Antibody Fv designs against an (S)-ureidoglycine aminohydrolase cupin domain-containing protein

The target is the (S)-ureidoglycine aminohydrolase cupin domain-containing protein of Phlebopus sp. FC_14.

Target sequence: MPCHVKKAQSLFPTLTPVIHTFAIQELLGHAEKENPATFGIFTIDGGNPTSYNKLPFHGFVVVTEGQGFVEDLDKPGQSTTMEVGDILHVHPGTSFRWGSTTKCKGFYVHLKALGDPVFVNGLY

Starting Fv, with VH and VL each numbered sequentially: VH: EVQLVESGGNLVQPGGSLRLSCEVSGFTLKNFPMSWVRQAPGQGLEWLSIIKRDGKTHYAESVKDRFTISRPDSKNTLYLQMNSLRAEDTGTYFCARYELTSKEMKVVWGQGTTVTVSS VL: DIQMTQSPSSLSASVGDRVTITCQASQDVVQFLNWYQQKPGKAPKLLIYGFDFLATGVSSKFSGSGSGTHFTLTISSLQPEDIATYYCQQIYYKTLSFGGGTKVEIK

Modelled complex:
């Protein structure tokens, strides 16, 4: 299939909980050895932030609604607000924390094989 | 009130079969991930199996191909079918319900049912 | 299956002591680590989820820390009601492995 469009807007209410306020769903991607990529959508409700220790790939995020924040845990006290249209790049090896005081949603790209577990849990 | 009640534990010979039931009340079973966990006498907890909300199942290697978790839609009961039973399957078997929300995580356990595999 | 190694397997401490229990995962489980308390003849009780978040209704004397493959549970001041066996469980992978347990007793 040369082009594949995934209609994502109606999927935001059905995302898989990861932990606390953070939920995601992988939508598109491939597991080819060269240039693997996974595209998905996320939501963050207001409340407890989520942390990840030493991300094993490049991650990219675009906020499409609301606002959030991100903190590099190797540079404590440096929290950055993410607003609609802002782009976040998280490098491999980064430990970071993210959340929202109200609500945030958008999409992400992880440079990893589709289906490799990262922001999932064994329950959902 | 959320409750889980296990039943069906019994004395059985090696090579035999047994089906455990976990009757639930206070919630709709298929809306939550459900798991079976066992504990041999004097030993630690051993996770055995999970059935997720979408119906996907996973098993510990020690019971794969011998045990089957299920939740028929017509019943509000979780099952564990245990075949080819061995002495090391002796223990207390618990069902557990996991719940993760934006505010908290909860795990609800039954009180267990005892299986003894002995000749 | 992911191996979860707890240490020590047992310990004795005095009332009021600070107690630390460790859990090592054979693969990175990120932050998806639960701690449970189990008293004899009872079902386990969730204490900590997501490595450091206190479950509802659980005393703040329990706390969790760590990341990746190495996690700790701390009891800030051990009391007689804390005599139990403590288990870690990873919930990141599809096989939800438990550690072998740590039996805690009072001297």
């Amino acid at each position: 299939m040369p082009c594949h469009v995934k209609k994502a807007q109606s999927l935001f209410p059905t995302l898989t909980p990861v932990i606390h306020t953070f939920a995601i769903q992988e939508l598109l991607g491939h597991a080819e050895k060269e240039n693997p990529a996974t595209f998905g959508i996320f939501t963050i409700d207001g409340g407890n932030p989520t942390s990840y220790n030493k991300l094993p790939f490049h991650g990219f995020v675009v906020v499409t609604e609301g606002q959030g924040f991100v903190e590099d845990l190797d540079k404590p006290g440096q929290s950055t607000t993410m607003e609609v249209g802002d782009i976040l790049h998280v490098h491999p090896g980064t430990s970071f924390r993210w959340g929202s005081t109200t609500k945030c949603k958008g999409f992400y790209v992880h440079l990893k094989a589709l289906g490799d577990p990262v922001f999932v849990n064994g329950l959902y | 009130e959320v409750q889980l009640v296990e039943s069906g534990g019994n004395l059985v010979q090696p090579g035999g079969s047994l089906r455990l039931s976990c009757e639930v009340s206070g919630f709709t079973l298929k809306n939550f991930p459900m798991s079976w966990v066992r504990q041999a006498p004097g030993q630690g907890l051993e996770w055995l199996s999970i059935i997720k909300r979408d119906g996907k199942t996973h098993y510990a290697e020690s019971v794969k191909d011998r045990f089957t978790i299920s939740r028929p839609d017509s019943k509000n009961t979780l099952y564990l079918q245990m075949n080819s039973l061995r002495a090391e399957d002796t223990g207390t078997y618990f069902c557990a319900r996991y719940e993760l929300t934006s505010k908290e995580m909860k795990v609800v356990w039954g009180q267990g049912t005892t299986v003894t595999v002995s000749s | 299956d992911i191996q979860m190694t707890q240490s020590p397997s047992s310990l004795s401490a005095s009332v009021g002591d600070r107690v630390t229990i460790t859990c090592q995962a054979s693969q990175d489980v990120v932050q998806f680590l639960n701690w449970y308390q189990q008293k004899p003849g009872k079902a386990p009780k969730l204490l900590i989820y997501g490595f450091d978040f206190l479950a509802t209704g659980v005393s703040s004397k329990f706390s969790g820390s760590g990341s990746g493959t190495h996690f700790t549970l701390t009891i800030s001041s051990l009391q007689p009601e804390d005599i139990a066996t403590y288990y870690c469980q990873q919930i990141y992978y599809k096989t939800l492995s438990f550690g072998g347990g740590t039996k805690v007793e009072i001297k």

Every structure and binding outcome described here is a computational prediction, not a measurement.

1. VL F32→A/Y49→H/Y92→V replaces three aromatics. VL F32 lies against target V18, I19 and N121, and VL Y49 against target H20. VL Y92 touches target V120 and hydrogen-bonds to the target backbone at V118 and G122. The mutant is a poorer predicted binder, so the starting design remains the baseline. It cannot be placed reliably on the target, perhaps because it loses so much aromatic surface, but no single change can be blamed.

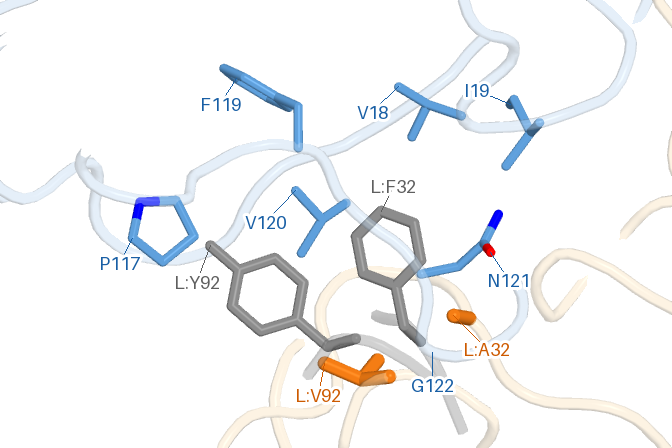
VL Y92→V/F32→A with target V18, I19, P117 and F119 to G122, showing old side chains in gray, new ones in orange and target residues in blue. Throughout, dashed lines are the polar contacts of just the one model drawn; the text goes by what most predictions agree on, which may be fewer bonds.

2. VL F51→L alters a CDR-L2 residue with no consistent target contact. The change is predicted to be tolerated, and the baseline stands. Leucine also stays clear of the target, which suggests that the ring contributes little to the interface.

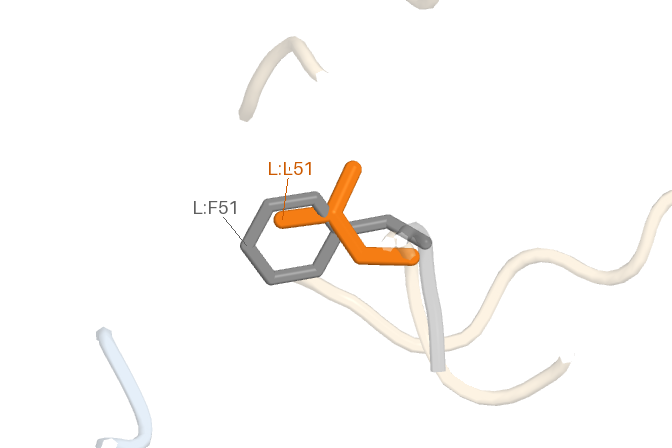
VL F51→L, with the old binder overlaid on the new pose and no target residue close enough to draw.

3. VL T95→S removes a methyl group from a CDR-L3 residue that does not engage the target. Predicted binding is about the same, and the change is not kept. Serine finds no lasting contact either, although neighboring VL L96 now reaches target L123.

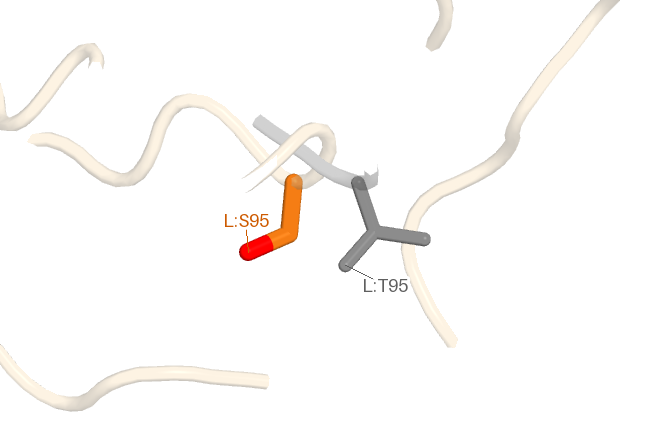
VL T95→S, with no target residue near enough to show.

4. VL L96→Y enlarges a CDR-L3 side chain that rests on target G122. This is predicted to be damaging, and leucine stays. Tyrosine touches target G122 and L123 and hydrogen-bonds to the G122 backbone. However, VH K52 loses target L123, and VH L100 loses both target I19 and its backbone bond to target Y124. The ring probably makes its contacts at the expense of the VH fit.

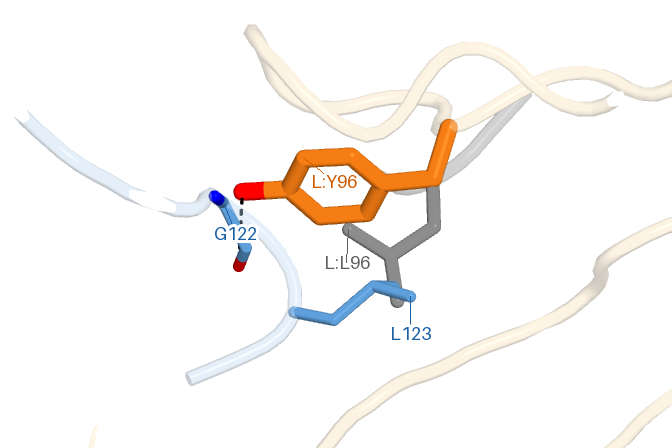
VL L96→Y beside target G122 and L123.

5. VL F51→L/F53→V/Y92→H combines the change from mutant 2 with two at the interface. VL F53 touches target H20 and N48, while VL Y92 engages target V118, V120 and G122. The mutant is a better predicted binder and becomes the baseline. Leucine remains out of contact, and valine keeps the partners of the ring it replaces. Histidine preserves the backbone pairing with target G122 and bonds to the backbone of target V120 instead of V118. VL Q31 and F32 also gain contacts. The smaller polar ring may suit this stretch of backbone, though its effect is not isolated.

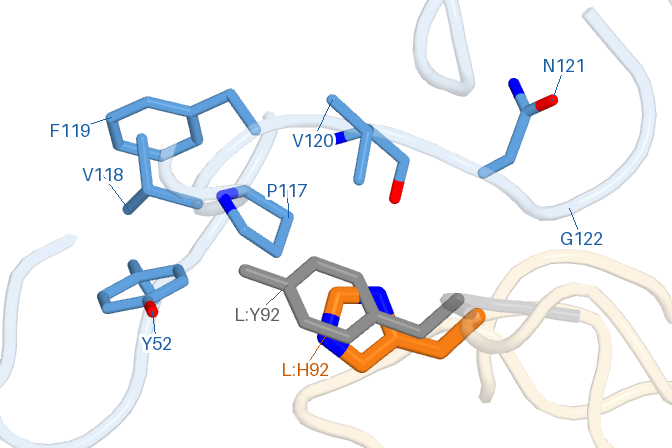
VL Y92→H with target Y52 and P117 to G122.

6. VL V30→G removes a CDR-L1 side chain that leans on target Y52. The change is predicted to be advantageous and is carried forward. Glycine makes no stable contact, and VL Q31 loses target I19, so the contacts do not explain the gain. Less crowding or a freer loop backbone may be responsible.

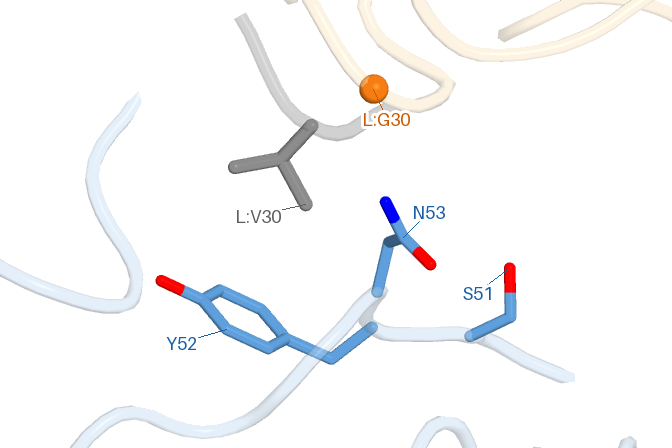
VL V30→G near target S51, Y52 and N53.

7. VH Y98→M/VL F32→G/VL L96→Y spans both chains. VH Y98 contacts target L123, VL F32 covers target V18, I19, V120 and N121, and VL L96 meets target G122 and L123. The result is a far poorer predicted binder, and the baseline holds. No dependable binding geometry emerges. Losing the VL F32 ring, which bridges two target segments, is a plausible cause, but VL L96→Y is already unfavorable alone.

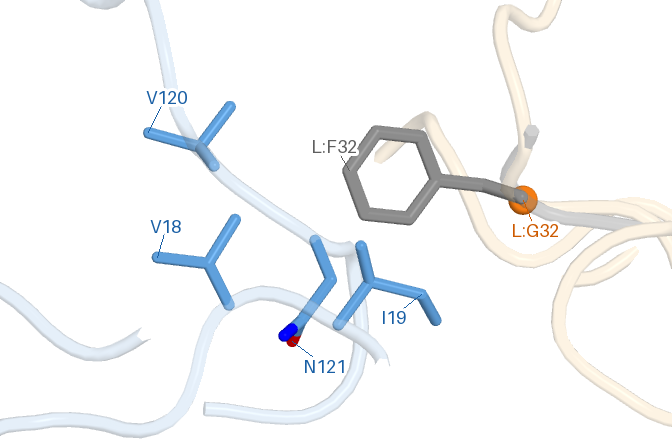
VL F32→G with target V18, I19, V120 and N121, the mutant overlaid on the baseline pose.

8. VH I50→F puts a ring in CDR-H2 where isoleucine touches target L123. It is predicted to be severely damaging and is dropped. Phenylalanine still reaches target L123, but VH K52 loses that residue and VL L96 loses target G122. The pocket around the target leucine appears too tight for the extra bulk.

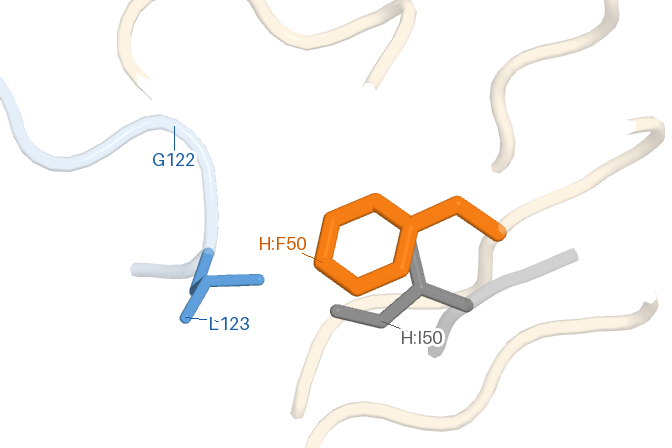
VH I50→F beside target G122 and L123.

9. VH R53→M/VL F32→G changes an arginine lying against target Y124 and the ring covering target V18, I19, V120 and N121. This mutant is a much poorer predicted binder and is not kept. Its position on the target is uncertain, as in both earlier mutants lacking VL F32. That pattern implicates the ring, although each case includes other changes.

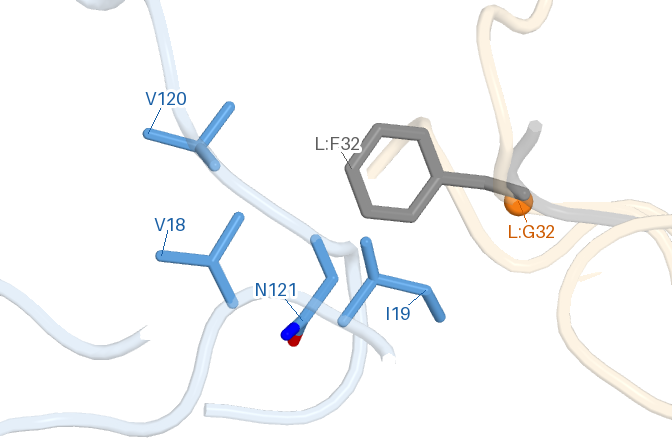
VL F32→G in this mutant, superposed on the baseline pose, with target V18, I19, V120 and N121.

10. VL G50→S adds a side chain to a CDR-L2 residue whose backbone hydrogen-bonds to target H20. The change is predicted to be highly damaging, so glycine remains. Serine touches target I19, but the backbone bond disappears and VL L96 loses target L123. Even a small side chain may prevent the close approach that glycine allows.

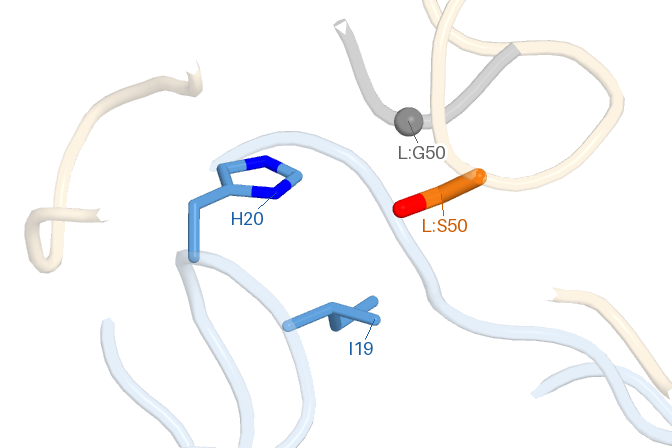
VL G50→S next to target I19 and H20.

11. VL V53→F restores the starting residue where valine touches target H20 and N48. The reversion is a better predicted binder and becomes the baseline. The ring lies against target I19, H20 and T50. In CDR-H3, the backbones of VH S102 and K103 gain hydrogen bonds to target N48, while VH S102 releases target D45. The broader side chain probably fills this surface better, which suggests that mutant 5 improves despite its valine.

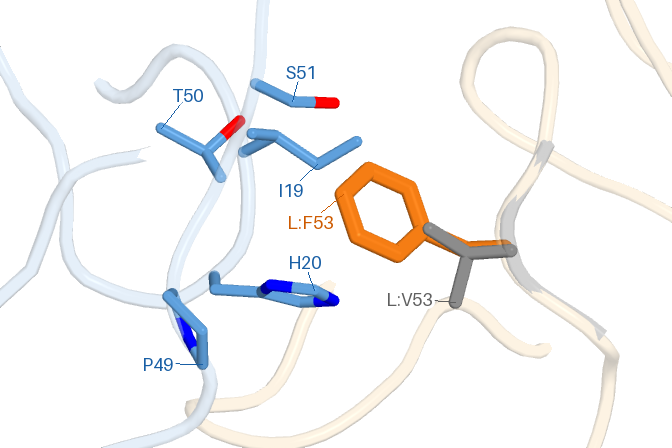
VL V53→F with target I19, H20, P49, T50 and S51, the old binder overlaid on the new pose.

12. VH L100→Y alters a CDR-H3 residue that touches target I19 and Y124 and bonds to the latter through its backbone. The mutant is a far poorer predicted binder, leaving the baseline in place. Tyrosine keeps those contacts and adds target N121, but VH S102 loses its bond to target N48 and VH M105 parts from target L123. The rigid ring likely displaces the rest of the loop.

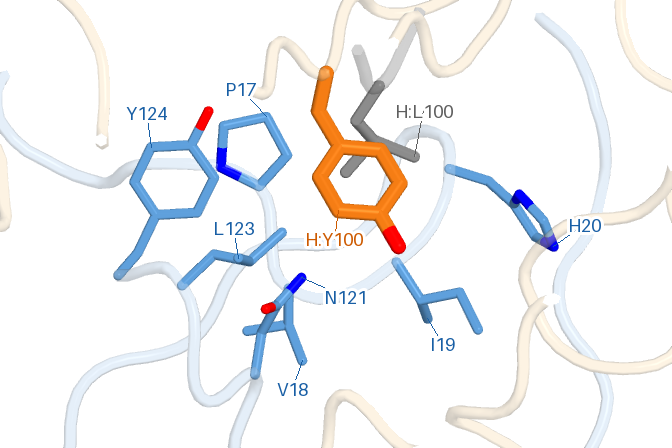
VH L100→Y among target P17 to H20, N121, L123 and Y124.

13. VH Y98→L shortens a CDR-H3 side chain that sits against target L123. This is predicted to be strongly damaging, and tyrosine is retained. Leucine still meets target L123, but VH I50 no longer does, and the backbone bonds from VH S102 and K103 to target N48 are lost. The tyrosine may brace both the pocket and the loop.

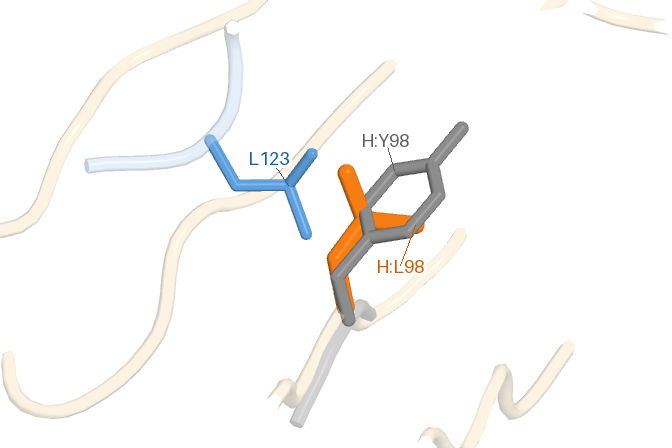
VH Y98→L with target L123, the old binder superposed on the new pose.

14. VH T57→I replaces a CDR-H2 residue with no persistent target contact. The change is predicted to be neutral, and the baseline is unchanged. Isoleucine likewise stays off the target, consistent with a position outside the interface.

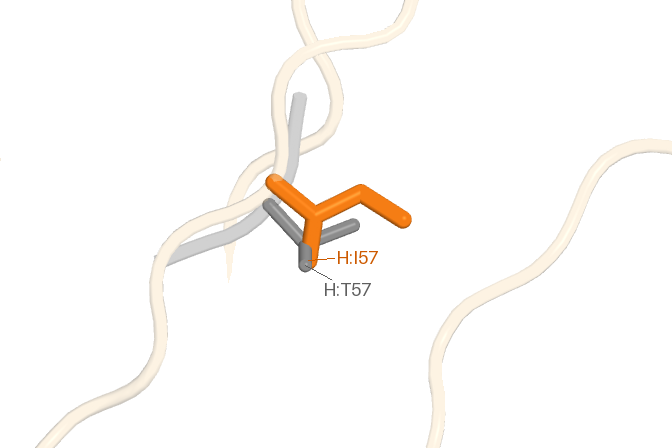
VH T57→I, with no target residue within drawing range.

15. VH T57→I/L100→M pairs the previous change with one at the leucine touching target I19 and Y124. The pair is predicted to be advantageous, and both changes enter the baseline. Methionine retains those contacts and the backbone bond to target Y124, and also reaches target H20. Because VH T57→I is neutral alone and still makes no contact, methionine probably supplies the gain. Its flexible, unbranched chain may adapt to a space that tyrosine cannot.

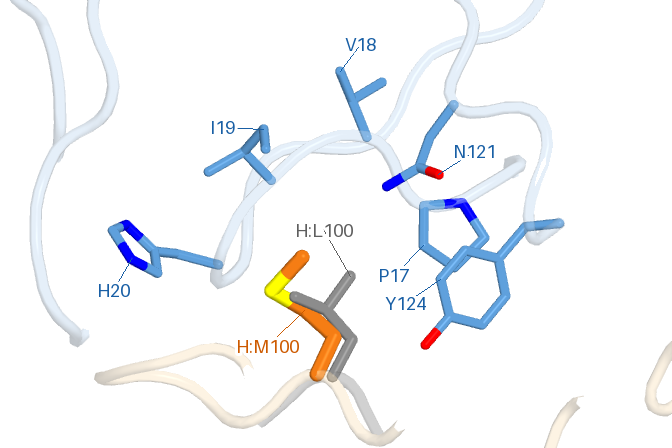
VH L100→M among target P17 to H20, N121 and Y124.

16. VH K52→W/VL Y49→Q/VL H92→Y changes three hydrogen-bonding residues. VH K52 bonds to the target G122 backbone and lies along target L123 and Y124, while VL Y49 bonds to target H20. VL H92 touches target P117, V118 and V120 and bonds to the target backbone at P117, V120 and G122. The mutant is a much poorer predicted binder and is set aside. It has no reliable placement, so the cause is unresolved, though larger rings could crowd the target backbone.

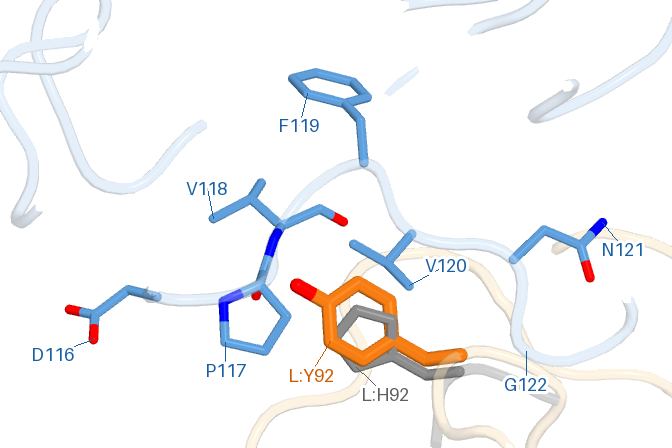
VL H92→Y with target D116 to G122, the mutant overlaid on the baseline pose.

17. VH E104→Y/VL G30→I enlarges two residues that only graze the target, at H20 and Y52 respectively. Together they are predicted to be very damaging, and neither is kept. Tyrosine finds no stable partner, while isoleucine presses on target Y52 and V118. VH M100 loses target H20, and CDR-H3 loses its backbone bonds to target N48. Crowding at VL 30 would agree with mutant 6, but the two changes cannot be separated.

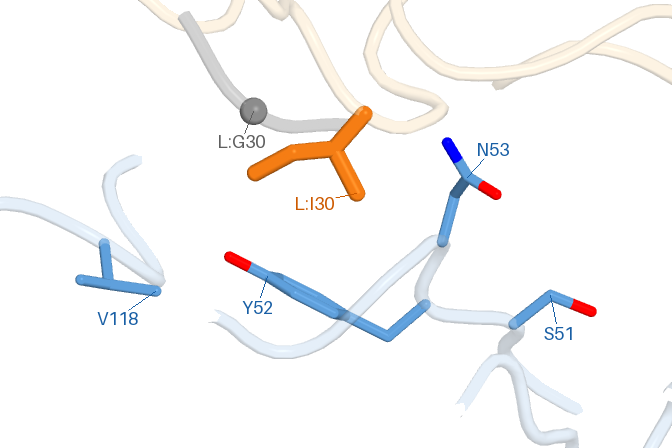
VL G30→I near target S51, Y52, N53 and V118.

The best design overall is mutant 15, a far better predicted binder than the start, with a confidently modelled interface. It carries VH T57→I/L100→M and VL V30→G/F51→L/Y92→H.

Final sequence: VH: EVQLVESGGNLVQPGGSLRLSCEVSGFTLKNFPMSWVRQAPGQGLEWLSIIKRDGKIHYAESVKDRFTISRPDSKNTLYLQMNSLRAEDTGTYFCARYEMTSKEMKVVWGQGTTVTVSS VL: DIQMTQSPSSLSASVGDRVTITCQASQDVGQFLNWYQQKPGKAPKLLIYGLDFLATGVSSKFSGSGSGTHFTLTISSLQPEDIATYYCQQIHYKTLSFGGGTKVEIK

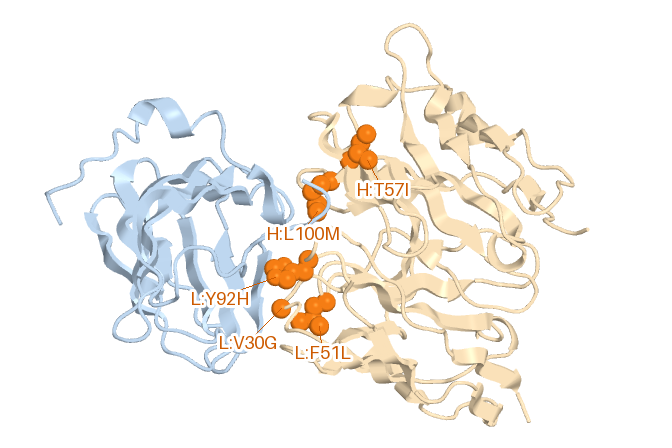
The whole final complex, with the target in pale blue, the binder in pale orange and side chains that differ from the start as orange spheres.

The predictions favor a binder that encloses the target's C-terminal residues. VH P33, I50, K52, Y98 and M105 surround target L123, while VH P33, K52, R53 and M100 meet target Y124. Shape matters here: isoleucine is preferred to phenylalanine at VH 50, tyrosine to leucine at VH 98, and leucine to tyrosine at VL 96. The backbones of VL I91 and H92 pair with target G122. Histidine appears to suit VL 92 by bonding to the nearby target backbone, although that evidence comes only from combined changes.

Around target I19 and H20, the predictions favor a flexible hydrophobic side chain at VH 100, glycine at VL 50, and phenylalanine at VL 53 and probably VL 32. Glycine is also preferred at VL 30, beside target Y52. VH 57, VL 51 and VL 95 tolerate the substitutions tried, without predicted benefit on their own. The main things to avoid are side chains at those two glycines, aromatic rings at VH 50, VH 100 or VL 96, and changes that pull the CDR-H3 backbone away from target N48. A larger residue can gain contacts of its own and still give a poorer predicted binder when its neighbors lose theirs.